# Mutating a minibinder against a KEOPS complex component

The target is a KEOPS complex component from Methanothermobacter.

Target sequence: MKIEVAGYRGRIGSVEGILSELRKFRGTVQLLDARAVAGRDHALHGALHAVRAFERGNNISSDTGIEVCLRIAGMRQISRALELLGIREGEMEICAVLIDCDEGLEFLDSRFQRDDGVLEPDEEYLRRLYGLGAEADLLGVEDALIERTTMLIIDS

Starting minibinder: MSKKFKGLSKKKYKKVKKLVKEAHKLIRKLVDYISENKADPEEIKILINVFKASRKVMDDPDNDDEEDELKKGIKKLKKVLD

The two are predicted to dock like this:
């Protein structure tokens, strides 16, 4: 099992259009709004625990990509997680999570501009977006959000 | 900085921060272990107690009783991870 996190910049003309192309791959390619992700480790941690949730039968969603969104966001409600992390039409900074999908990475490299710099967290924005308080002061924004993923695991 | 911390001495703030960061590190290690292995019910209980104690310290950082409970939980968690 191989998990990759990659940053991209580019324009999305049709969300359903890009999703239909990604569904053709055998592995998983989940695209996320990079502004809502607190770095590479946050995305990797969420993705790892999404895979483990499926392995143990504790998955919230039947879709692996949606499960990645839930675990990254630290949320059980799909609509709330997609509201924060979902891609949309227009110019995007994209965090791509790929699970056993080298073909997906090749597709994204040809479709978007690789830029892992989008994975650097905007801490003030993330604090407001997630409503972080004392935990971000003590742990930092990235570890505070990882702790929310941990809370989902403990409550499983 | 959250207003909960503005009344703390610099020494107390550093101590609370160190304890909470240590708890987070150990909780994360045990959760990773449990996700790959069968969990002992006692390990899960210790994990939940340390997590709750850490949240209580964050919510009331000038409370020595909550700090002491977190220290006790960290000690138990370290034993489990040995």

All structures here are modeled, so read every effect on binding as a prediction rather than a measurement.

## 1. F5→R, H24→Q, I34→L and E36→Q

The binder's F5, in the N-terminal loop, rests against target A134, D137 and L138. On its first helix, H24 meets target L139, D143 and E147, I34 grazes target R56, and E36 forms a salt bridge with target R52. The thing to know about these four mutations is that together they leave predicted binding about where it was.

The binder settles into a different pose. R5 and Q36 make no lasting contact, while Q24 lies against target T150, M151 and I154, and L34 reaches target L138. The new contacts may offset the lost ones. The starting design stays.

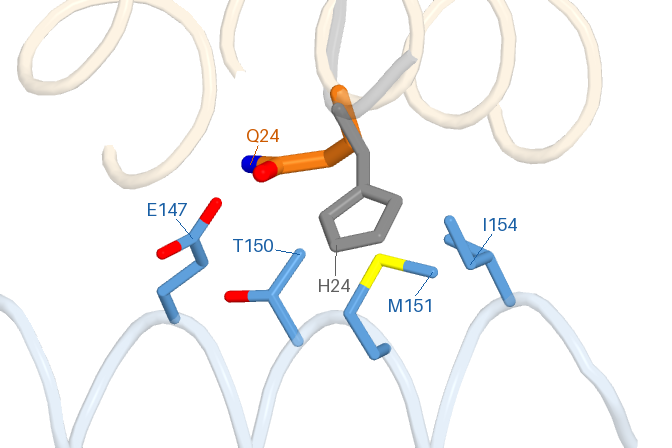
H24→Q near target E147, T150, M151 and I154, with the old binder overlaid on the new pose, the old side chain gray, the new one orange and target residues blue. Each close-up shows one of several predicted models, with close polar atoms joined by dashes; some don't hold up in repeat predictions, and the text doesn't count them.

## 2. Y13→F

On the binder's first helix, Y13 leans on target L138 and hydrogen-bonds to the backbone of target D137. Y13→F, compared with the best design so far, is predicted to preserve affinity.

The ring still touches L138, so the lost hydroxyl and its hydrogen bond probably add little. With no clear gain, tyrosine stays.

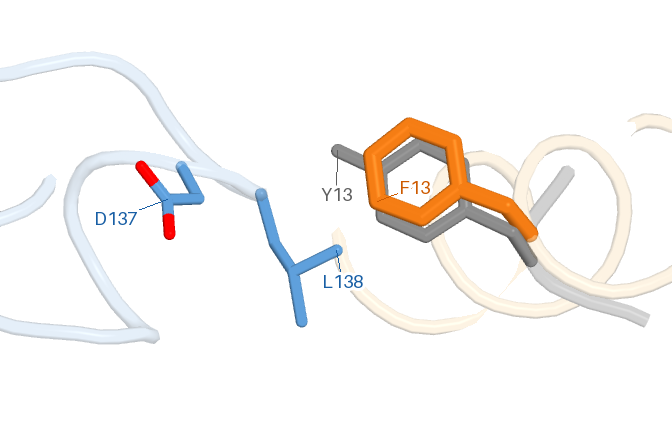
Y13→F beside target D137 and L138.

## 3. R55→Q

R55, on the binder's second helix, makes a salt bridge with target E147. Here R55→Q lowers predicted binding.

The variant has no reliable modeled placement, so its contacts can't be read. Glutamine is shorter and neutral, and plausibly cannot replace a positive charge on this acidic stretch of the target. R55 is kept.

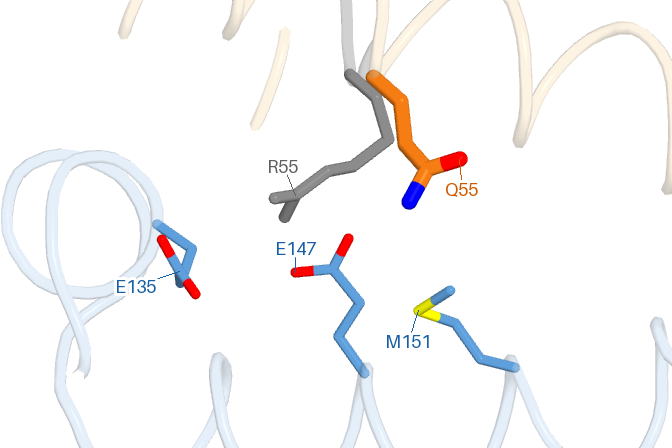
R55→Q with target E135, E147 and M151.

## 4. D32→E

The binder's D32, on the first helix, hydrogen-bonds to target H49. A quick look at D32→E: it seems to hurt binding in the model.

E32 finds no stable partner. Binder S35 gains a backbone hydrogen bond with target R56, but binder F51 loses touch with target I154. The charge is unchanged, so the extra carbon likely puts the carboxylate in a less useful spot. Aspartate stays.

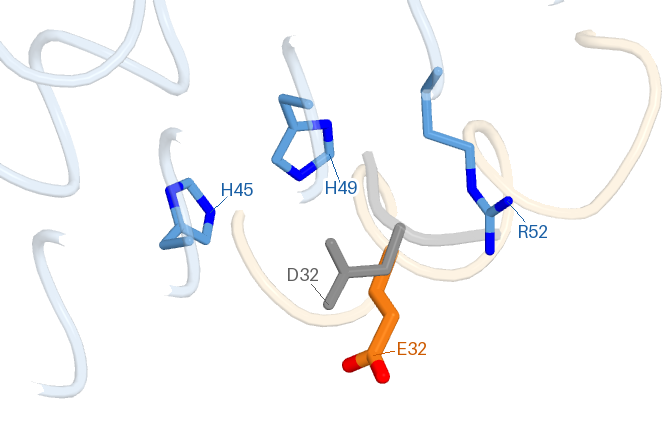
D32→E near target H45, H49 and R52.

## 5. V31→I

V31 sits on the binder's first helix, against target I153. The thing to know about V31→I is that it greatly weakens the predicted interaction.

The modeled complex is too uncertain to interpret. Isoleucine is just one carbon larger, which suggests that this spot has little spare room. Valine stays.

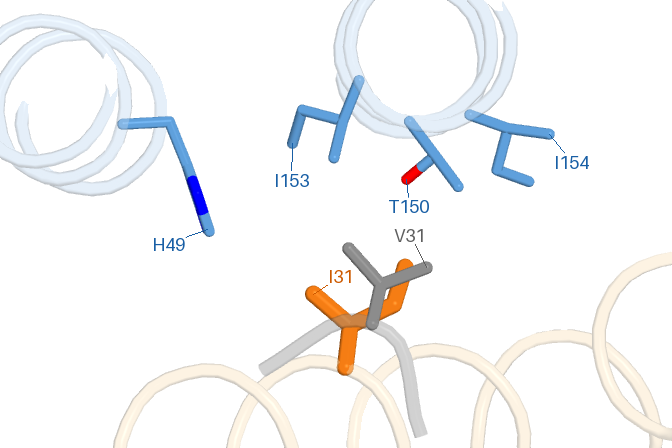
V31→I among target H49, T150, I153 and I154.

## 6. R55→T

This variant changes the binder's R55, the salt-bridge partner of target E147, to threonine. Compared with the best design so far, R55→T is predicted to reduce affinity sharply.

Again the binder cannot be placed with confidence. Like glutamine, threonine lacks arginine's charge and reach, and its branched shape is also less comfortable in a helix. The mutation is dropped.

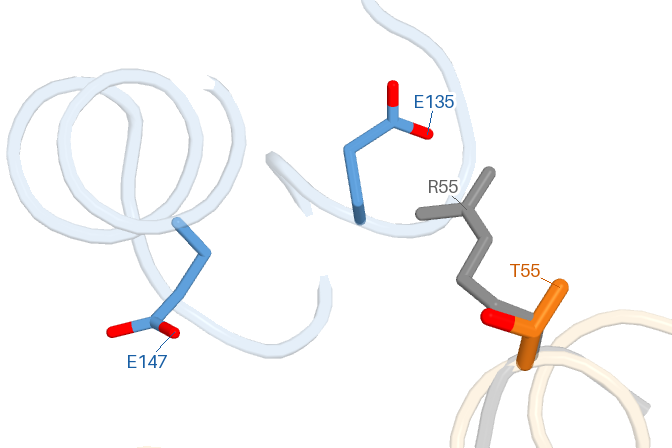
R55→T with target E135 and E147.

## 7. I48→Q

I48, on the binder's second helix, touches target I154. Here I48→Q raises predicted binding.

Q48 still lies against I154, so that contact alone doesn't explain the gain. Glutamine may suit a partly exposed position, offering a carbon stem to the target and a polar tip for hydrogen bonding. This variant becomes the best design so far.

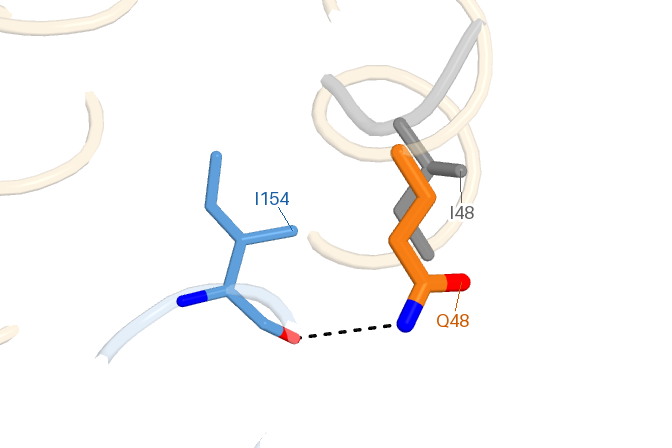
I48→Q next to target I154.

## 8. S35→T

Near the end of the binder's first helix, S35 rests against target R52. A quick look at S35→T: it seems to help predicted binding a great deal.

T35 nestles against target H49, R52 and R56 and hydrogen-bonds to R52. Along the same helix, binder D32 gains a salt bridge with target R52, R28 gains one with target D143, and H24 reaches target I146, though V31 loses contact with target I154. Threonine keeps the hydroxyl and adds a methyl group, which probably fills a small gap and seats the helix better. It is carried forward alongside Q48.

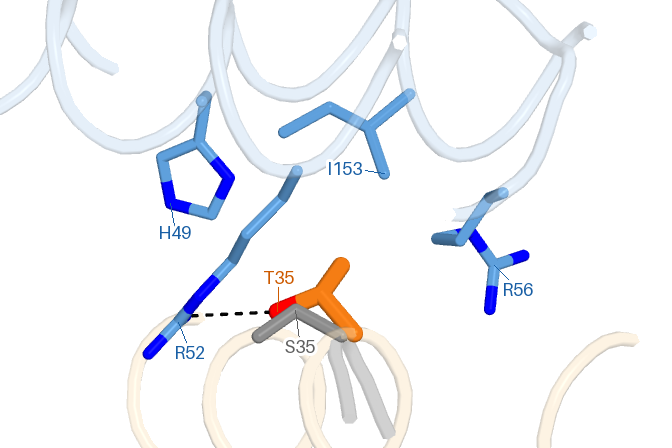
S35→T with target H49, R52, R56 and I153.

## 9. V20→I, H24→R, I34→T and T35→N

All four positions are on the binder's first helix. V20 touches target L138 and L139, H24 spans target L139, D143, I146 and E147, I34 brushes target R56, and T35 sits against target H49, R52 and R56. The thing to know about this set is that it severely weakens the predicted interaction.

No dependable binding arrangement emerges. Giving up threonine's fit is a reasonable suspect, but any of the four could contribute, and none is kept.

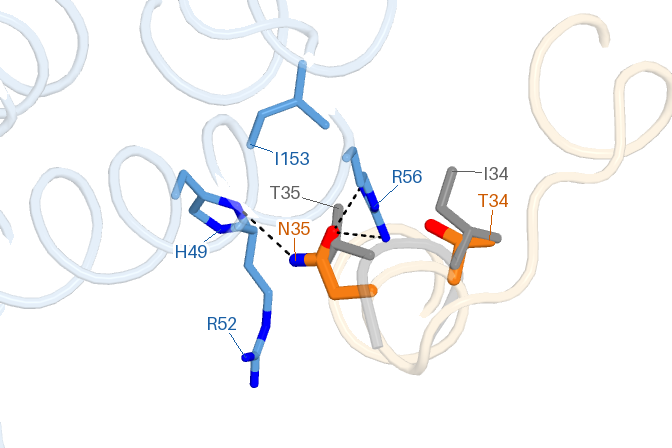
T35→N and I34→T near target H49, R52, R56 and I153.

## 10. H24→W, R28→L, N37→D and F51→M

The binder's H24 hydrogen-bonds to target E147, and its R28 pairs with target D143 while touching I146. N37, in the loop between the binder's helices, has no regular partner, and F51 on the second helix covers target E147, T150, M151 and I154. Compared with the best design so far, these mutations are predicted to reduce affinity substantially.

W24 keeps histidine's neighbors and hydrogen-bonds to target D143, and D37 forms a salt bridge with target R56. However, L28 only skims I146, M51 no longer reaches E147, and target R52 loses its salt bridge with binder D32 and its snug contact with binder E36. The losses may outweigh the new bonds. The set is discarded.

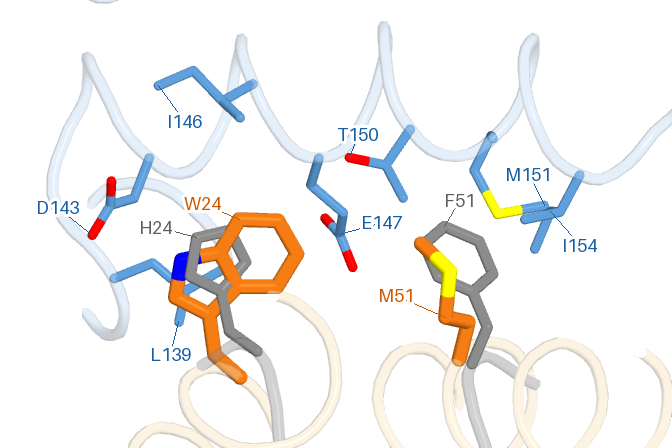
H24→W and F51→M facing target L139, D143, I146, E147, T150, M151 and I154.

## 11. Y13→A, T35→S, E36→K and L47→V

The binder's Y13 touches target L138, T35 and E36 both engage target R52, and L47 on the second helix meets target I154. Here the four mutations lower predicted binding by a wide margin.

V47 still reaches I154, but A13 loses L138, and S35 retains only the hydrogen bond to R52. K36 puts a positive charge beside that arginine, replacing attraction with likely repulsion. Undoing S35→T probably costs something too, though the effects can't be separated. Nothing is carried forward.

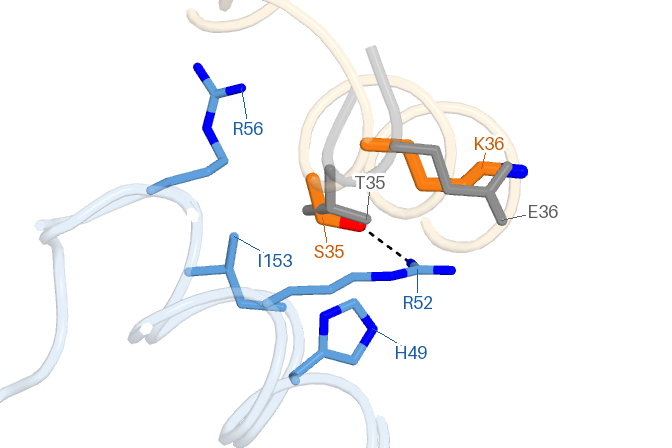
T35→S and E36→K beside target H49, R52, R56 and I153.

## 12. V31→A

The binder's V31, still in contact with target I153, becomes alanine. A quick look at V31→A: it seems to hurt modeled binding.

A31 touches target T150 instead. Binder D32 trades its salt bridge with target R52 for a hydrogen bond to H49, and binder R28 loses its bridge to target D143. Since both a larger and a smaller side chain fare worse, valine appears to be the size that seats this helix, and it stays.

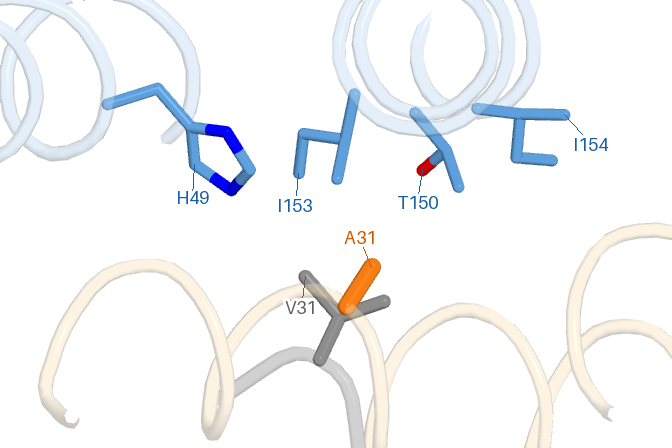
V31→A among target H49, T150, I153 and I154.

## 13. M1→L, S2→D, F5→L and S54→Q

In the binder's N-terminal loop, M1 grazes target D137, S2 touches target A134 and makes a backbone hydrogen bond with D137, and F5 rests on target A134, D137 and L138. S54, on the second helix, has no consistent contact. The thing to know about this group is that it strengthens the predicted interaction.

L1 settles against D137, D2 adds contact with target G133, and L5 keeps phenylalanine's partners. Q54 is long enough to hydrogen-bond to target E147. Elsewhere, binder V16 reaches target L138, H24 gains a hydrogen bond to target D143, and R28 switches its salt bridge from D143 to target D41. A closer-fitting loop and the added bonds may both help, but no single mutation can take the credit. All four join the best design so far.

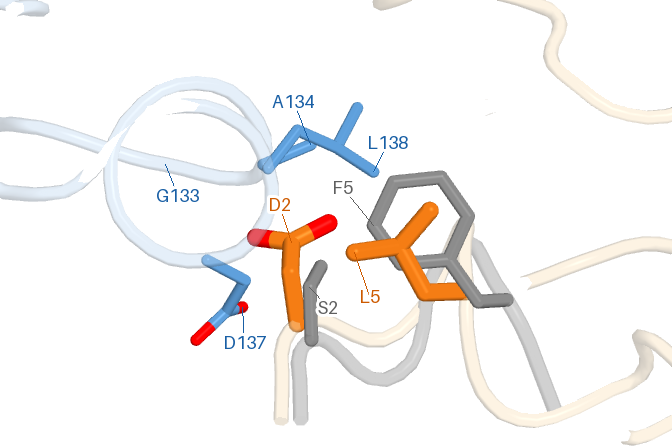
F5→L and S2→D along target G133, A134, D137 and L138.

## 14. L1→S, V20→F, R55→Y and M58→V

The binder's L1 touches target D137, and V20 meets target L138 and L139. On the second helix, R55 pairs with target E147 and leans on M151, while M58 lies across target E135, L138 and L139. Compared with the best design so far, this variant is predicted to reduce affinity.

F20 keeps both leucine contacts, but S1 and Y55 lose their hold, and the shorter V58 touches only target A134. The result fits the earlier costs of removing R55, although the other mutations may share the blame. None is retained.

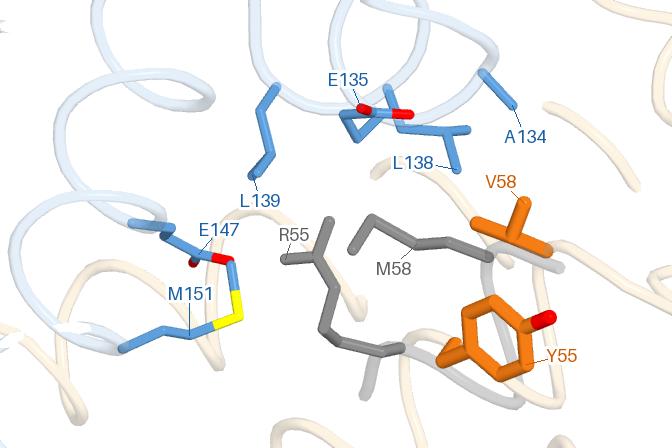
M58→V and R55→Y near target A134, E135, L138, L139, E147 and M151.

## 15. N37→W

N37, in the loop joining the binder's helices, has only a glancing contact with target R56. Here N37→W lowers predicted binding.

The big ring gets no better grip on R56. Binder R55 gains a salt bridge with target E135, but binder D32 loses its salt bridge and backbone hydrogen bond with target R52. Tryptophan may disturb the turn, for which asparagine is often well suited. N37 stays.

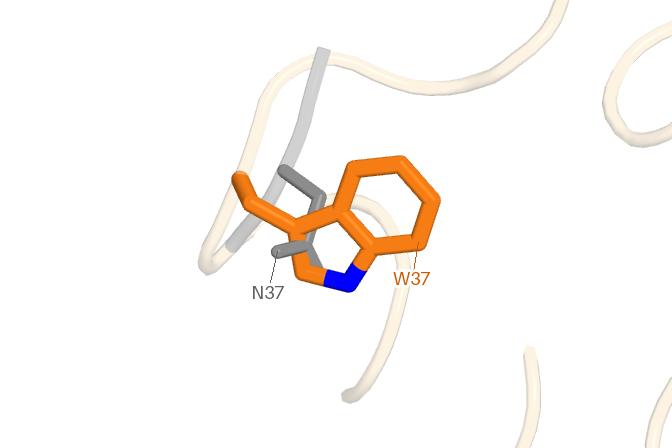
N37→W, with no target residue close enough to be drawn.

## 16. H24→N

The binder's H24 lies against target L139, D143, I146 and E147 and hydrogen-bonds to both acidic residues. A quick look at H24→N: it seems neutral for predicted binding.

N24 keeps just the L139 contact and the hydrogen bond to E147, while binder Q48 picks up a hydrogen bond to the backbone of target I154. A smaller polar side chain apparently suffices here, but it offers no clear advantage, so histidine stays.

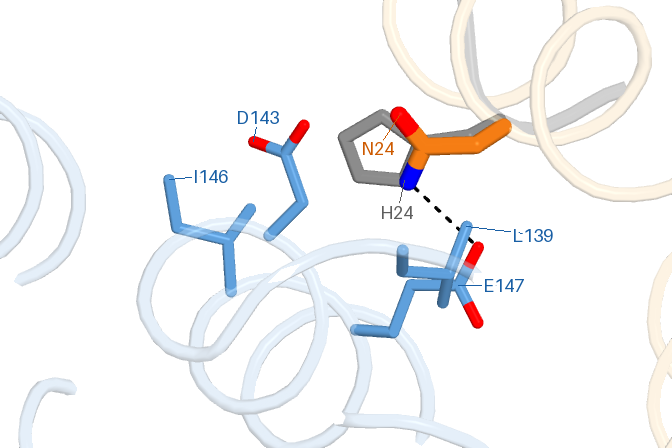
H24→N facing target L139, D143, I146 and E147.

## 17. K21→M, I34→L, E36→Q and M58→H

On the binder's first helix, K21 brushes target L138 and L139, I34 makes a backbone hydrogen bond with target R56, and E36 pairs with target R52. M58, on the second helix, covers target E135, L138 and L139. The thing to know about these mutations is that together they greatly weaken the predicted interaction.

The binder's position is too uncertain to assign contacts. Q36 gives up a favorable charge, and H58 puts a polar ring where methionine met leucines, so either could matter. I34→L and E36→Q also appeared in the roughly neutral variant 1, though in a different sequence and pose. The set is dropped.

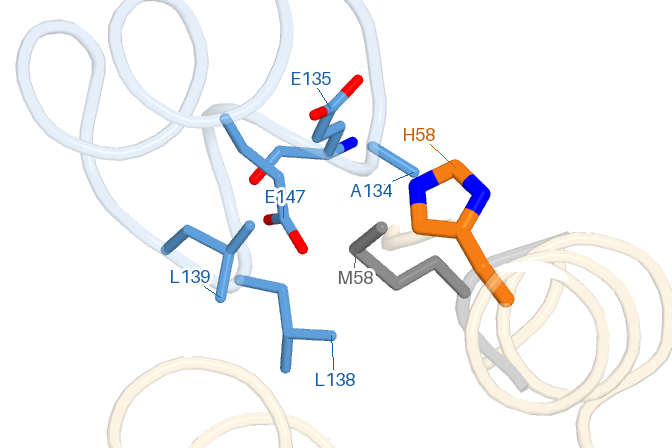
M58→H near target A134, E135, L138, L139 and E147.

## The final design

The best design overall is variant 13, which carries M1→L, S2→D, F5→L, S35→T, I48→Q and S54→Q. It is predicted to bind far better than the starting design, with a confidently modeled interface.

Final sequence: LDKKLKGLSKKKYKKVKKLVKEAHKLIRKLVDYITENKADPEEIKILQNVFKAQRKVMDDPDNDDEEDELKKGIKKLKKVLD

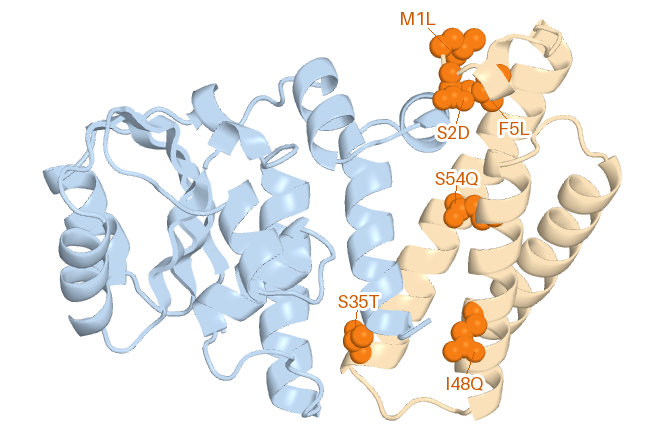
The final complex, with the target pale blue, the binder pale orange and side chains that differ from the start shown as orange spheres.

## What this target wants from a binder

The predictions favor a precise fit near the end of the binder's first helix: valine at 31 against target I153, and threonine at 35 against target H49 and R52. The short acid D32 and the longer E36 complement R52's positive charge.

Along the target's acidic stretch, the models favor positive and hydrogen-bonding side chains. Binder R55 pairs with target E147, supported by Q54 and by histidine or asparagine at 24, while binder R28 pairs with target D41 or D143.

Nonpolar contacts complete the modeled interface. Binder L5, V16, V20, M58 and an aromatic ring at 13 gather around target L138. Binder L47 and F51 cover target I154, where glutamine at 48 does better than isoleucine. Many of these positions were changed only in groups or not at all, so their individual preferences are less certain.

The predictions argue against resizing V31, lengthening D32, removing R55's charge or putting tryptophan at loop position 37. A positive side chain beside target R52 also looks risky, though it was only tried alongside other mutations.